The target was a SAM-dependent methyltransferase from Enterobacteriaceae, or possibly one domain of it, and the binder was a 125-residue nanobody.

Target sequence: MWCEGGEVAFIKKMIEESKGFAKQVMWFTSLVSRGENLPPLYRALTDVGAVKVVKKEMAQGQKQSRFIAWTFMNDEQRRRFVNRQR

Starting nanobody: QVQLQESGGGLVQAGGSLRLSCAASGRTFSTYSMGWFRQAPGKEREFVATISKSGGSTYYTDSVKGRFTISRDNAKNTVYLQMNSLKPDDTAVYYCAASDIDYSYLRREAFVEYWGQGTQVTVSS

The site comprised a helix bearing P39, Y42, R43 and T46, the loop residue A50, and a strand running from V51 to E57. Numbering is sequential along each chain and follows no antibody scheme. All structures and effects on binding were computed, not measured.

The starting nanobody, which served as the first lead, met this site mainly through CDR3. Its I101, Y105 and F111 gathered around target Y42, its R108 reached T46 and A50, and its D100 and A110 hydrogen-bonded to the strand.

## Mutant 1: R108H

Following R108H, the nanobody was predicted to bind less tightly. The arginine had rested against target T46 and hydrogen-bonded to it and to the backbone of A50. Histidine may have been too short to do the same, although no reliable pose was available to confirm this.

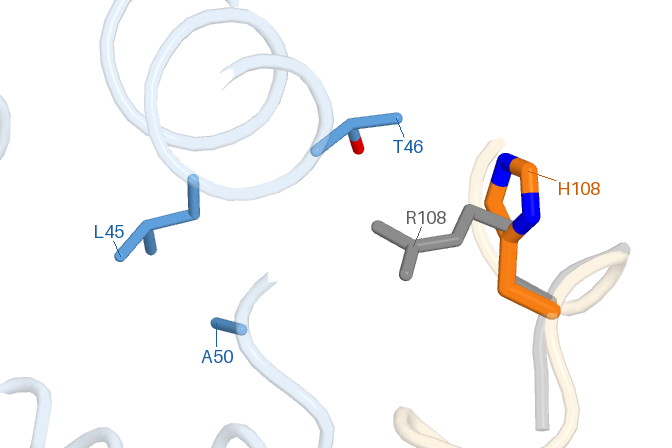
R108H overlaid on the lead's pose, with the old side chain gray, the new one orange and target L45, T46 and A50 blue. Dashes in these pictures mark polar contacts in a single prediction; the text follows the consensus of the predictions, so the two can differ.

## Mutant 2: A110Y

The computed effect of A110Y was unfavorable for binding. The alanine had nestled against target V51 while its backbone hydrogen-bonded to that of V53. The mutant could not be placed with confidence, perhaps because backbones this close left little room for a ring.

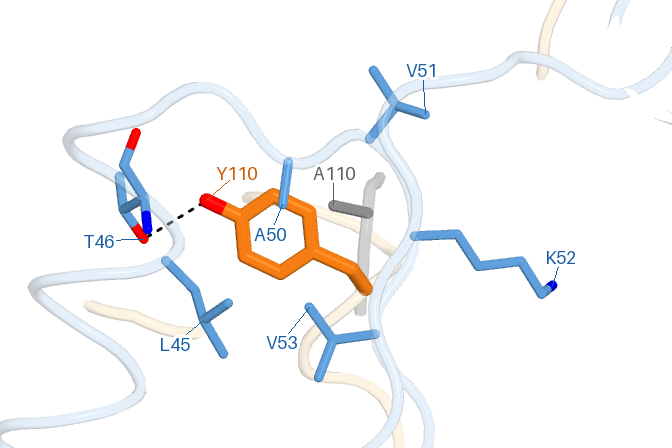
A110Y with target L45, T46 and A50 through V53.

## Mutant 3: I101Y

With I101Y, predicted binding deteriorated relative to the current lead. Isoleucine had offered target Y42 a compact, nonpolar surface. The longer tyrosine may have fitted poorly, but the modelled complex was too uncertain to show its contacts.

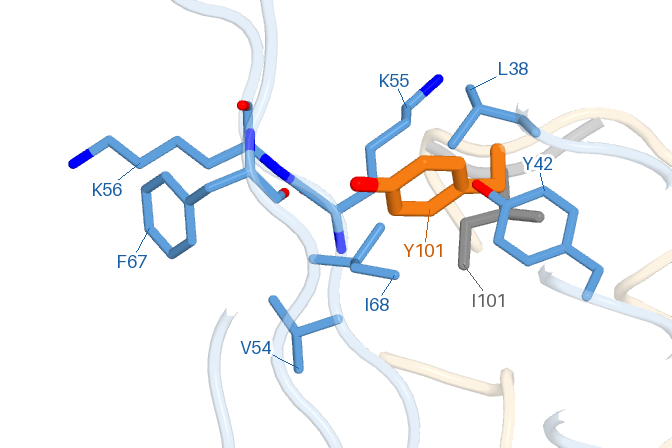
I101Y overlaid on the lead's pose, with target residues including Y42, V54, K55 and K56.

## Mutant 4: Y105A

The Y105A variant was predicted to bind about as well as the current lead, and was not kept. Alanine still touched target Y42, as tyrosine had, while binder R108 lost its hydrogen bond to T46. The tyrosine's phenol group apparently brought little net benefit.

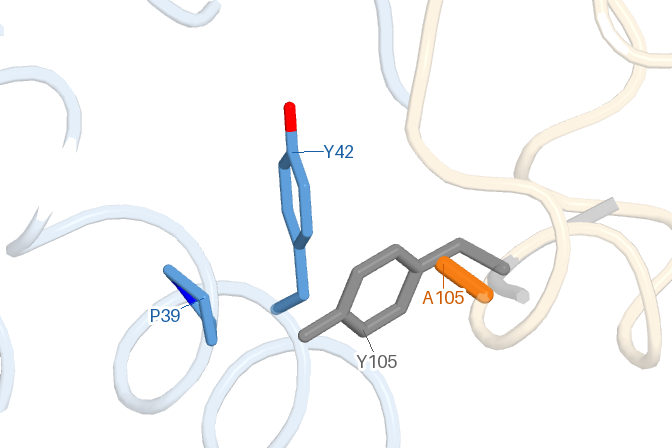
Y105A beside target P39 and Y42.

## Mutant 5: R108E

With R108E, the nanobody's modelled hold on the target loosened. A shorter, negative side chain replaced the arginine that had engaged target T46 and A50, and no dependable pose emerged. Glutamate cannot donate hydrogen bonds as arginine does, but lost reach could equally have been responsible.

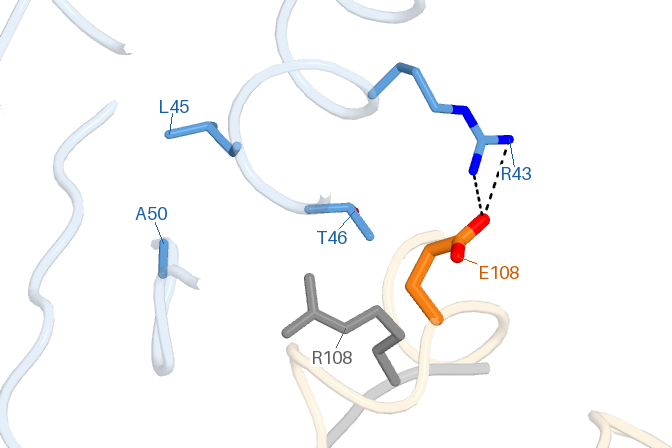
R108E with target R43, L45, T46 and A50.

## Mutant 6: I101H

After I101H, the nanobody was expected to bind about as tightly as the current lead, so isoleucine stayed. Histidine preserved the packing against target Y42, extended it to V53, V54 and K55, and hydrogen-bonded to Y42 and the V53 backbone. However, binder R108 lost its hydrogen bond to T46. That loss, or the cost of burying a polar ring, may have offset the gains.

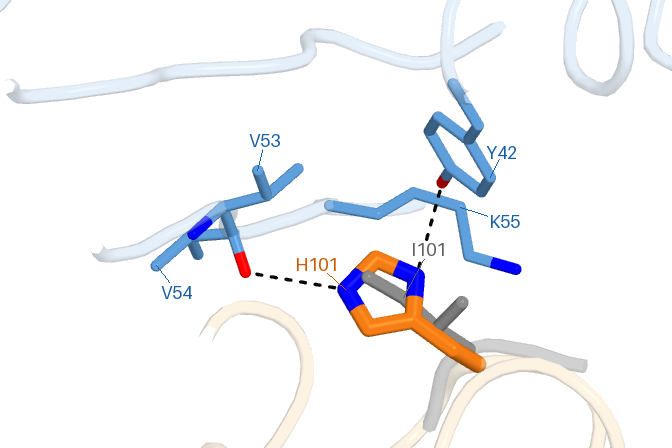
I101H among target Y42, V53, V54 and K55.

## Mutant 7: Y105F

Y105F had a favorable effect on predicted binding. Tyrosine had contacted only target Y42, whereas phenylalanine also lay against P39 and R43. Removing the hydroxyl probably let the ring settle onto the nonpolar surface that proline, tyrosine and the stem of an arginine can provide. This mutant became the current lead.

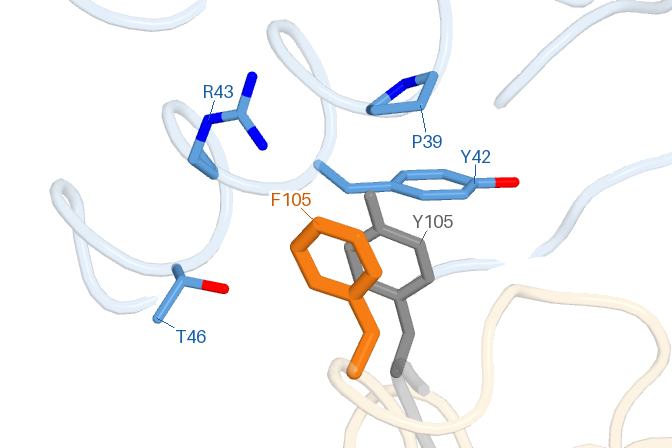
Y105F with target P39, Y42, R43 and T46.

## Mutant 8: R108Y

On introducing R108Y, computed binding deteriorated sharply. In the current lead, the arginine simply leaned on target T46, without its earlier hydrogen bonds, yet tyrosine yielded no trustworthy pose. This suggested that arginine's flexible shape or positive charge mattered beyond those bonds.

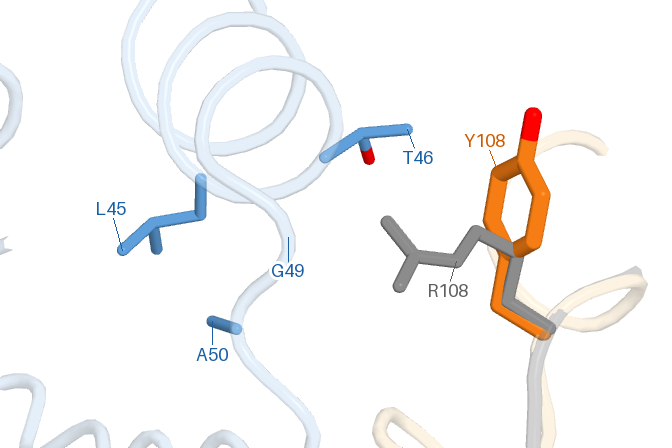
R108Y overlaid on the lead's pose, near target L45, T46, G49 and A50.

## Mutant 9: V112D

The V112D variant was predicted to be a far weaker binder than the current lead. This CDR3 valine had made a backbone hydrogen bond to target K52, and the mutant's placement was uncertain. Aspartate has the same backbone, so that contact did not explain the drop.

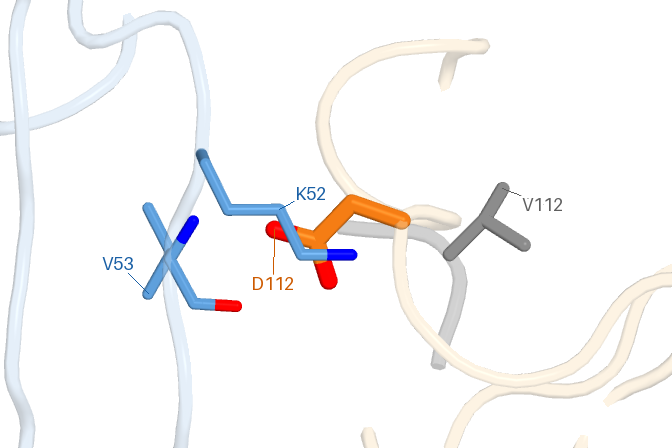
V112D overlaid on the lead's pose, near target K52 and V53.

## Mutant 10: A110W

With A110W, the predicted grip on the target loosened greatly. Alanine's contact with target V51 and backbone pairing with V53 gave way to an unreliable model. As with tyrosine, a bulky ring may have held the backbones apart.

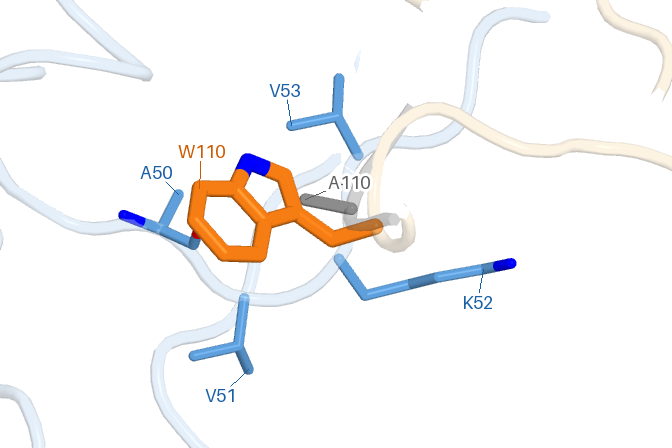
A110W overlaid on the lead's pose, beside target A50 through V53.

## Mutant 11: D100E

Following D100E, the nanobody was predicted to bind more tightly. In the current lead, aspartate had formed a salt bridge with target K55 but sat near the like-charged E57. Glutamate made a backbone hydrogen bond to K55 instead, and the close approach to E57 disappeared.

Binder I101 also gained contact with target V53 and V54, and the backbone hydrogen bond to target K52 passed from binder V112 to E113. The extra methylene may have eased repulsion and let the loop settle along the strand. D100E was carried forward with Y105F.

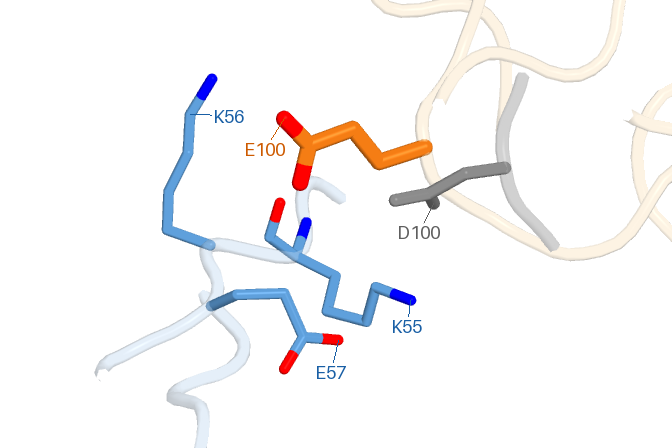
D100E with target K55, K56 and E57.

## Mutant 12: V112Y

The modelled effect of V112Y was favorable for binding. Valine and tyrosine alike only grazed target K52, but binder E100 gained a salt bridge to target K56, and binder Y114 a hydrogen bond to the same lysine. The benefit was therefore probably indirect, through the shape of CDR3. The current lead became D100E+Y105F+V112Y.

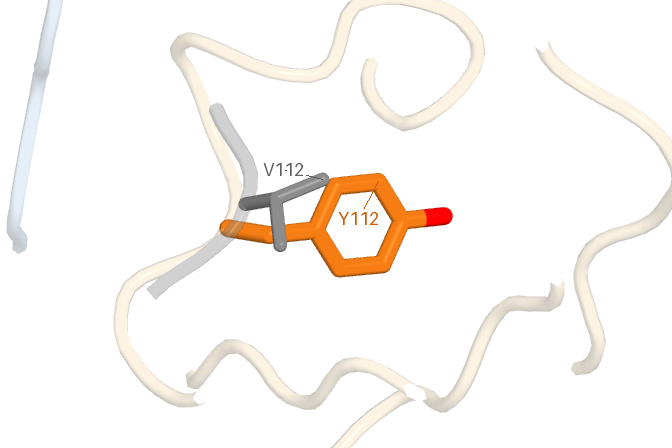
V112Y, with no target residue near enough to be drawn.

## Mutant 13: F105W

With F105W, predicted binding improved over the current lead. By this stage phenylalanine touched only target P39 and Y42, and tryptophan kept those contacts while reaching R43 again. Its broader ring likely covered this face of the helix more fully. Tryptophan was kept.

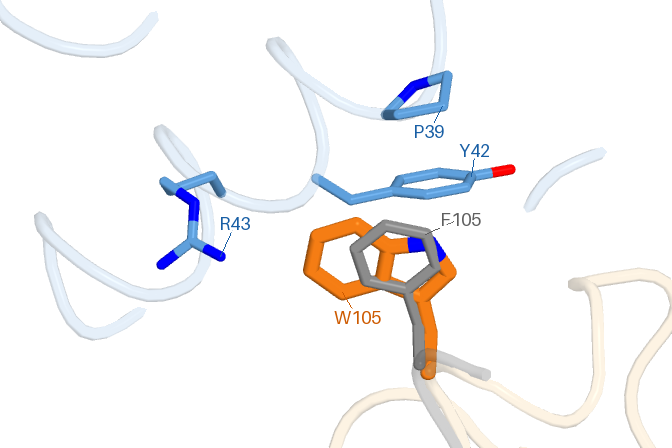
F105W beside target P39, Y42 and R43.

## Mutant 14: F111W

The F111W variant was computed to be a much weaker binder than the current lead. Phenylalanine had bridged target Y42 on the helix and V53 on the strand, whereas tryptophan gave no convincing pose. The enlargement that helped at binder position 105 may have overfilled the space here.

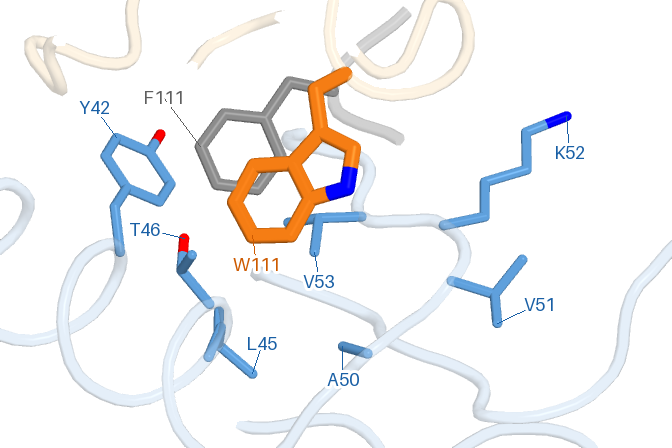
F111W with target Y42, L45, T46 and A50 through V53.

## Mutant 15: E100Y

With E100Y, the nanobody's predicted hold slackened markedly. Tyrosine retained the backbone hydrogen bond to target K55 and the packing against K56. It lacked glutamate's salt bridge to K56 and hydrogen bond to the E57 backbone, which pointed to the carboxylate as the valuable feature.

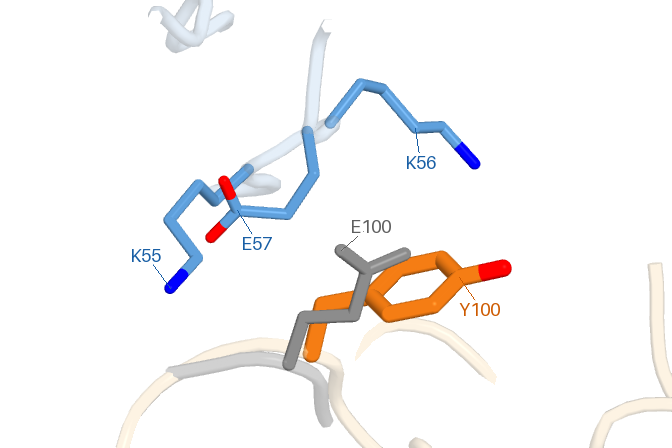
E100Y with target K55, K56 and E57.

## Mutant 16: I101F

After I101F, the nanobody was expected to bind far less tightly. Phenylalanine touched target Y42, V53 and K55, just as isoleucine had. However, binder E100 lost its packing against K56 and its hydrogen bond to the E57 backbone, and binder W105 lost contact with P39. The ring seemed to fit only by displacing other parts of the loop.

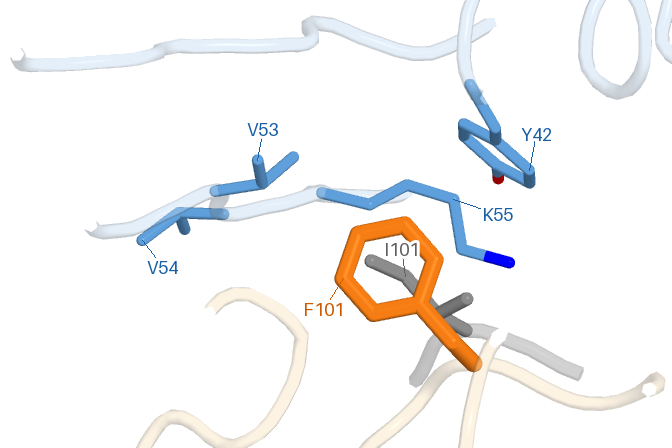
I101F among target Y42, V53, V54 and K55.

## Mutant 17: R108H

R108H, now made in the current lead, was strongly unfavorable for predicted binding. Arginine had still rested on target T46, and histidine again produced no reliable pose. The gains elsewhere had apparently not made the arginine dispensable.

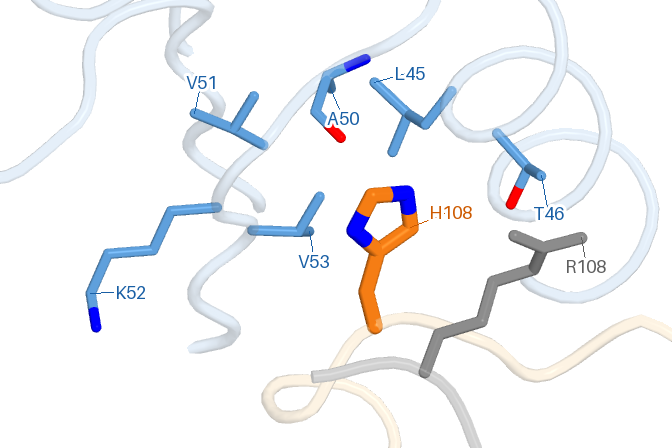
R108H with target L45, T46 and A50 through V53.

## Mutant 18: A110E

With A110E, modelled binding deteriorated steeply against the current lead. Alanine had still sat against target V51 and paired with the V53 backbone, while the mutant could not be confidently positioned. Like the rings tried here, glutamate was probably too large, and a charge beside valine may have added to the cost.

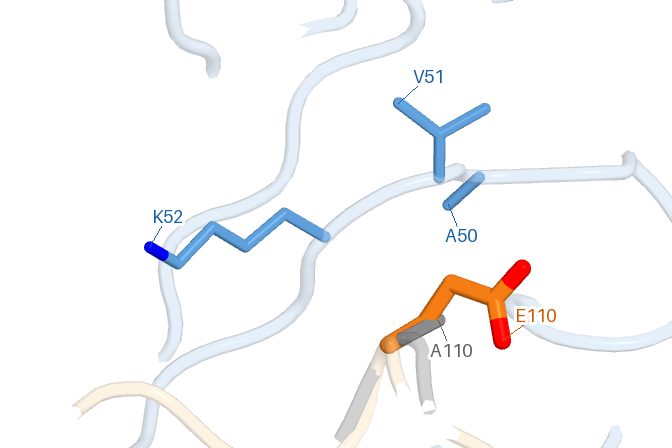
A110E overlaid on the lead's pose, beside target A50, V51 and K52.

## The final design and what the target favored

The best design was mutant 13, which carried D100E+Y105W+V112Y relative to the start. It was predicted to bind far better than the starting nanobody, and its interface was modelled with confidence.

Final nanobody: QVQLQESGGGLVQAGGSLRLSCAASGRTFSTYSMGWFRQAPGKEREFVATISKSGGSTYYTDSVKGRFTISRDNAKNTVYLQMNSLKPDDTAVYYCAASEIDYSWLRREAFYEYWGQGTQVTVSS

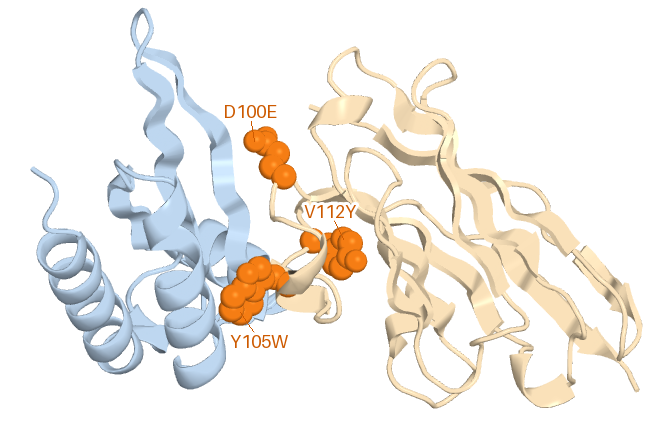
The whole final complex, with the target pale blue, the binder pale orange and side chains that differ from the start as orange spheres.

The predictions favored a CDR3 that surrounded target Y42 with nonpolar side chains, each sized to its place. Binder position 105 did best with tryptophan spread across target P39, Y42 and R43, while position 111 preferred phenylalanine to tryptophan. Position 101 suited isoleucine and tolerated histidine, but not the larger phenylalanine or tyrosine. Beside target T46, binder R108 outperformed every replacement tried.

Along the strand, the predictions favored backbone hydrogen bonds, with a small alanine at binder position 110 where the chains paired. Target K56 anchored a polar cluster, forming salt bridges with binder E100 and E113 and a hydrogen bond with Y114, although the last two positions were never mutated. Glutamate served position 100 better than aspartate or tyrosine, and tyrosine helped at 112 despite scarcely meeting the target.

The changes to avoid, by these predictions, were extra bulk at binder positions 110 and 111, large rings at 101, aspartate at 112, and loss of the arginine at 108 or the carboxylate at 100.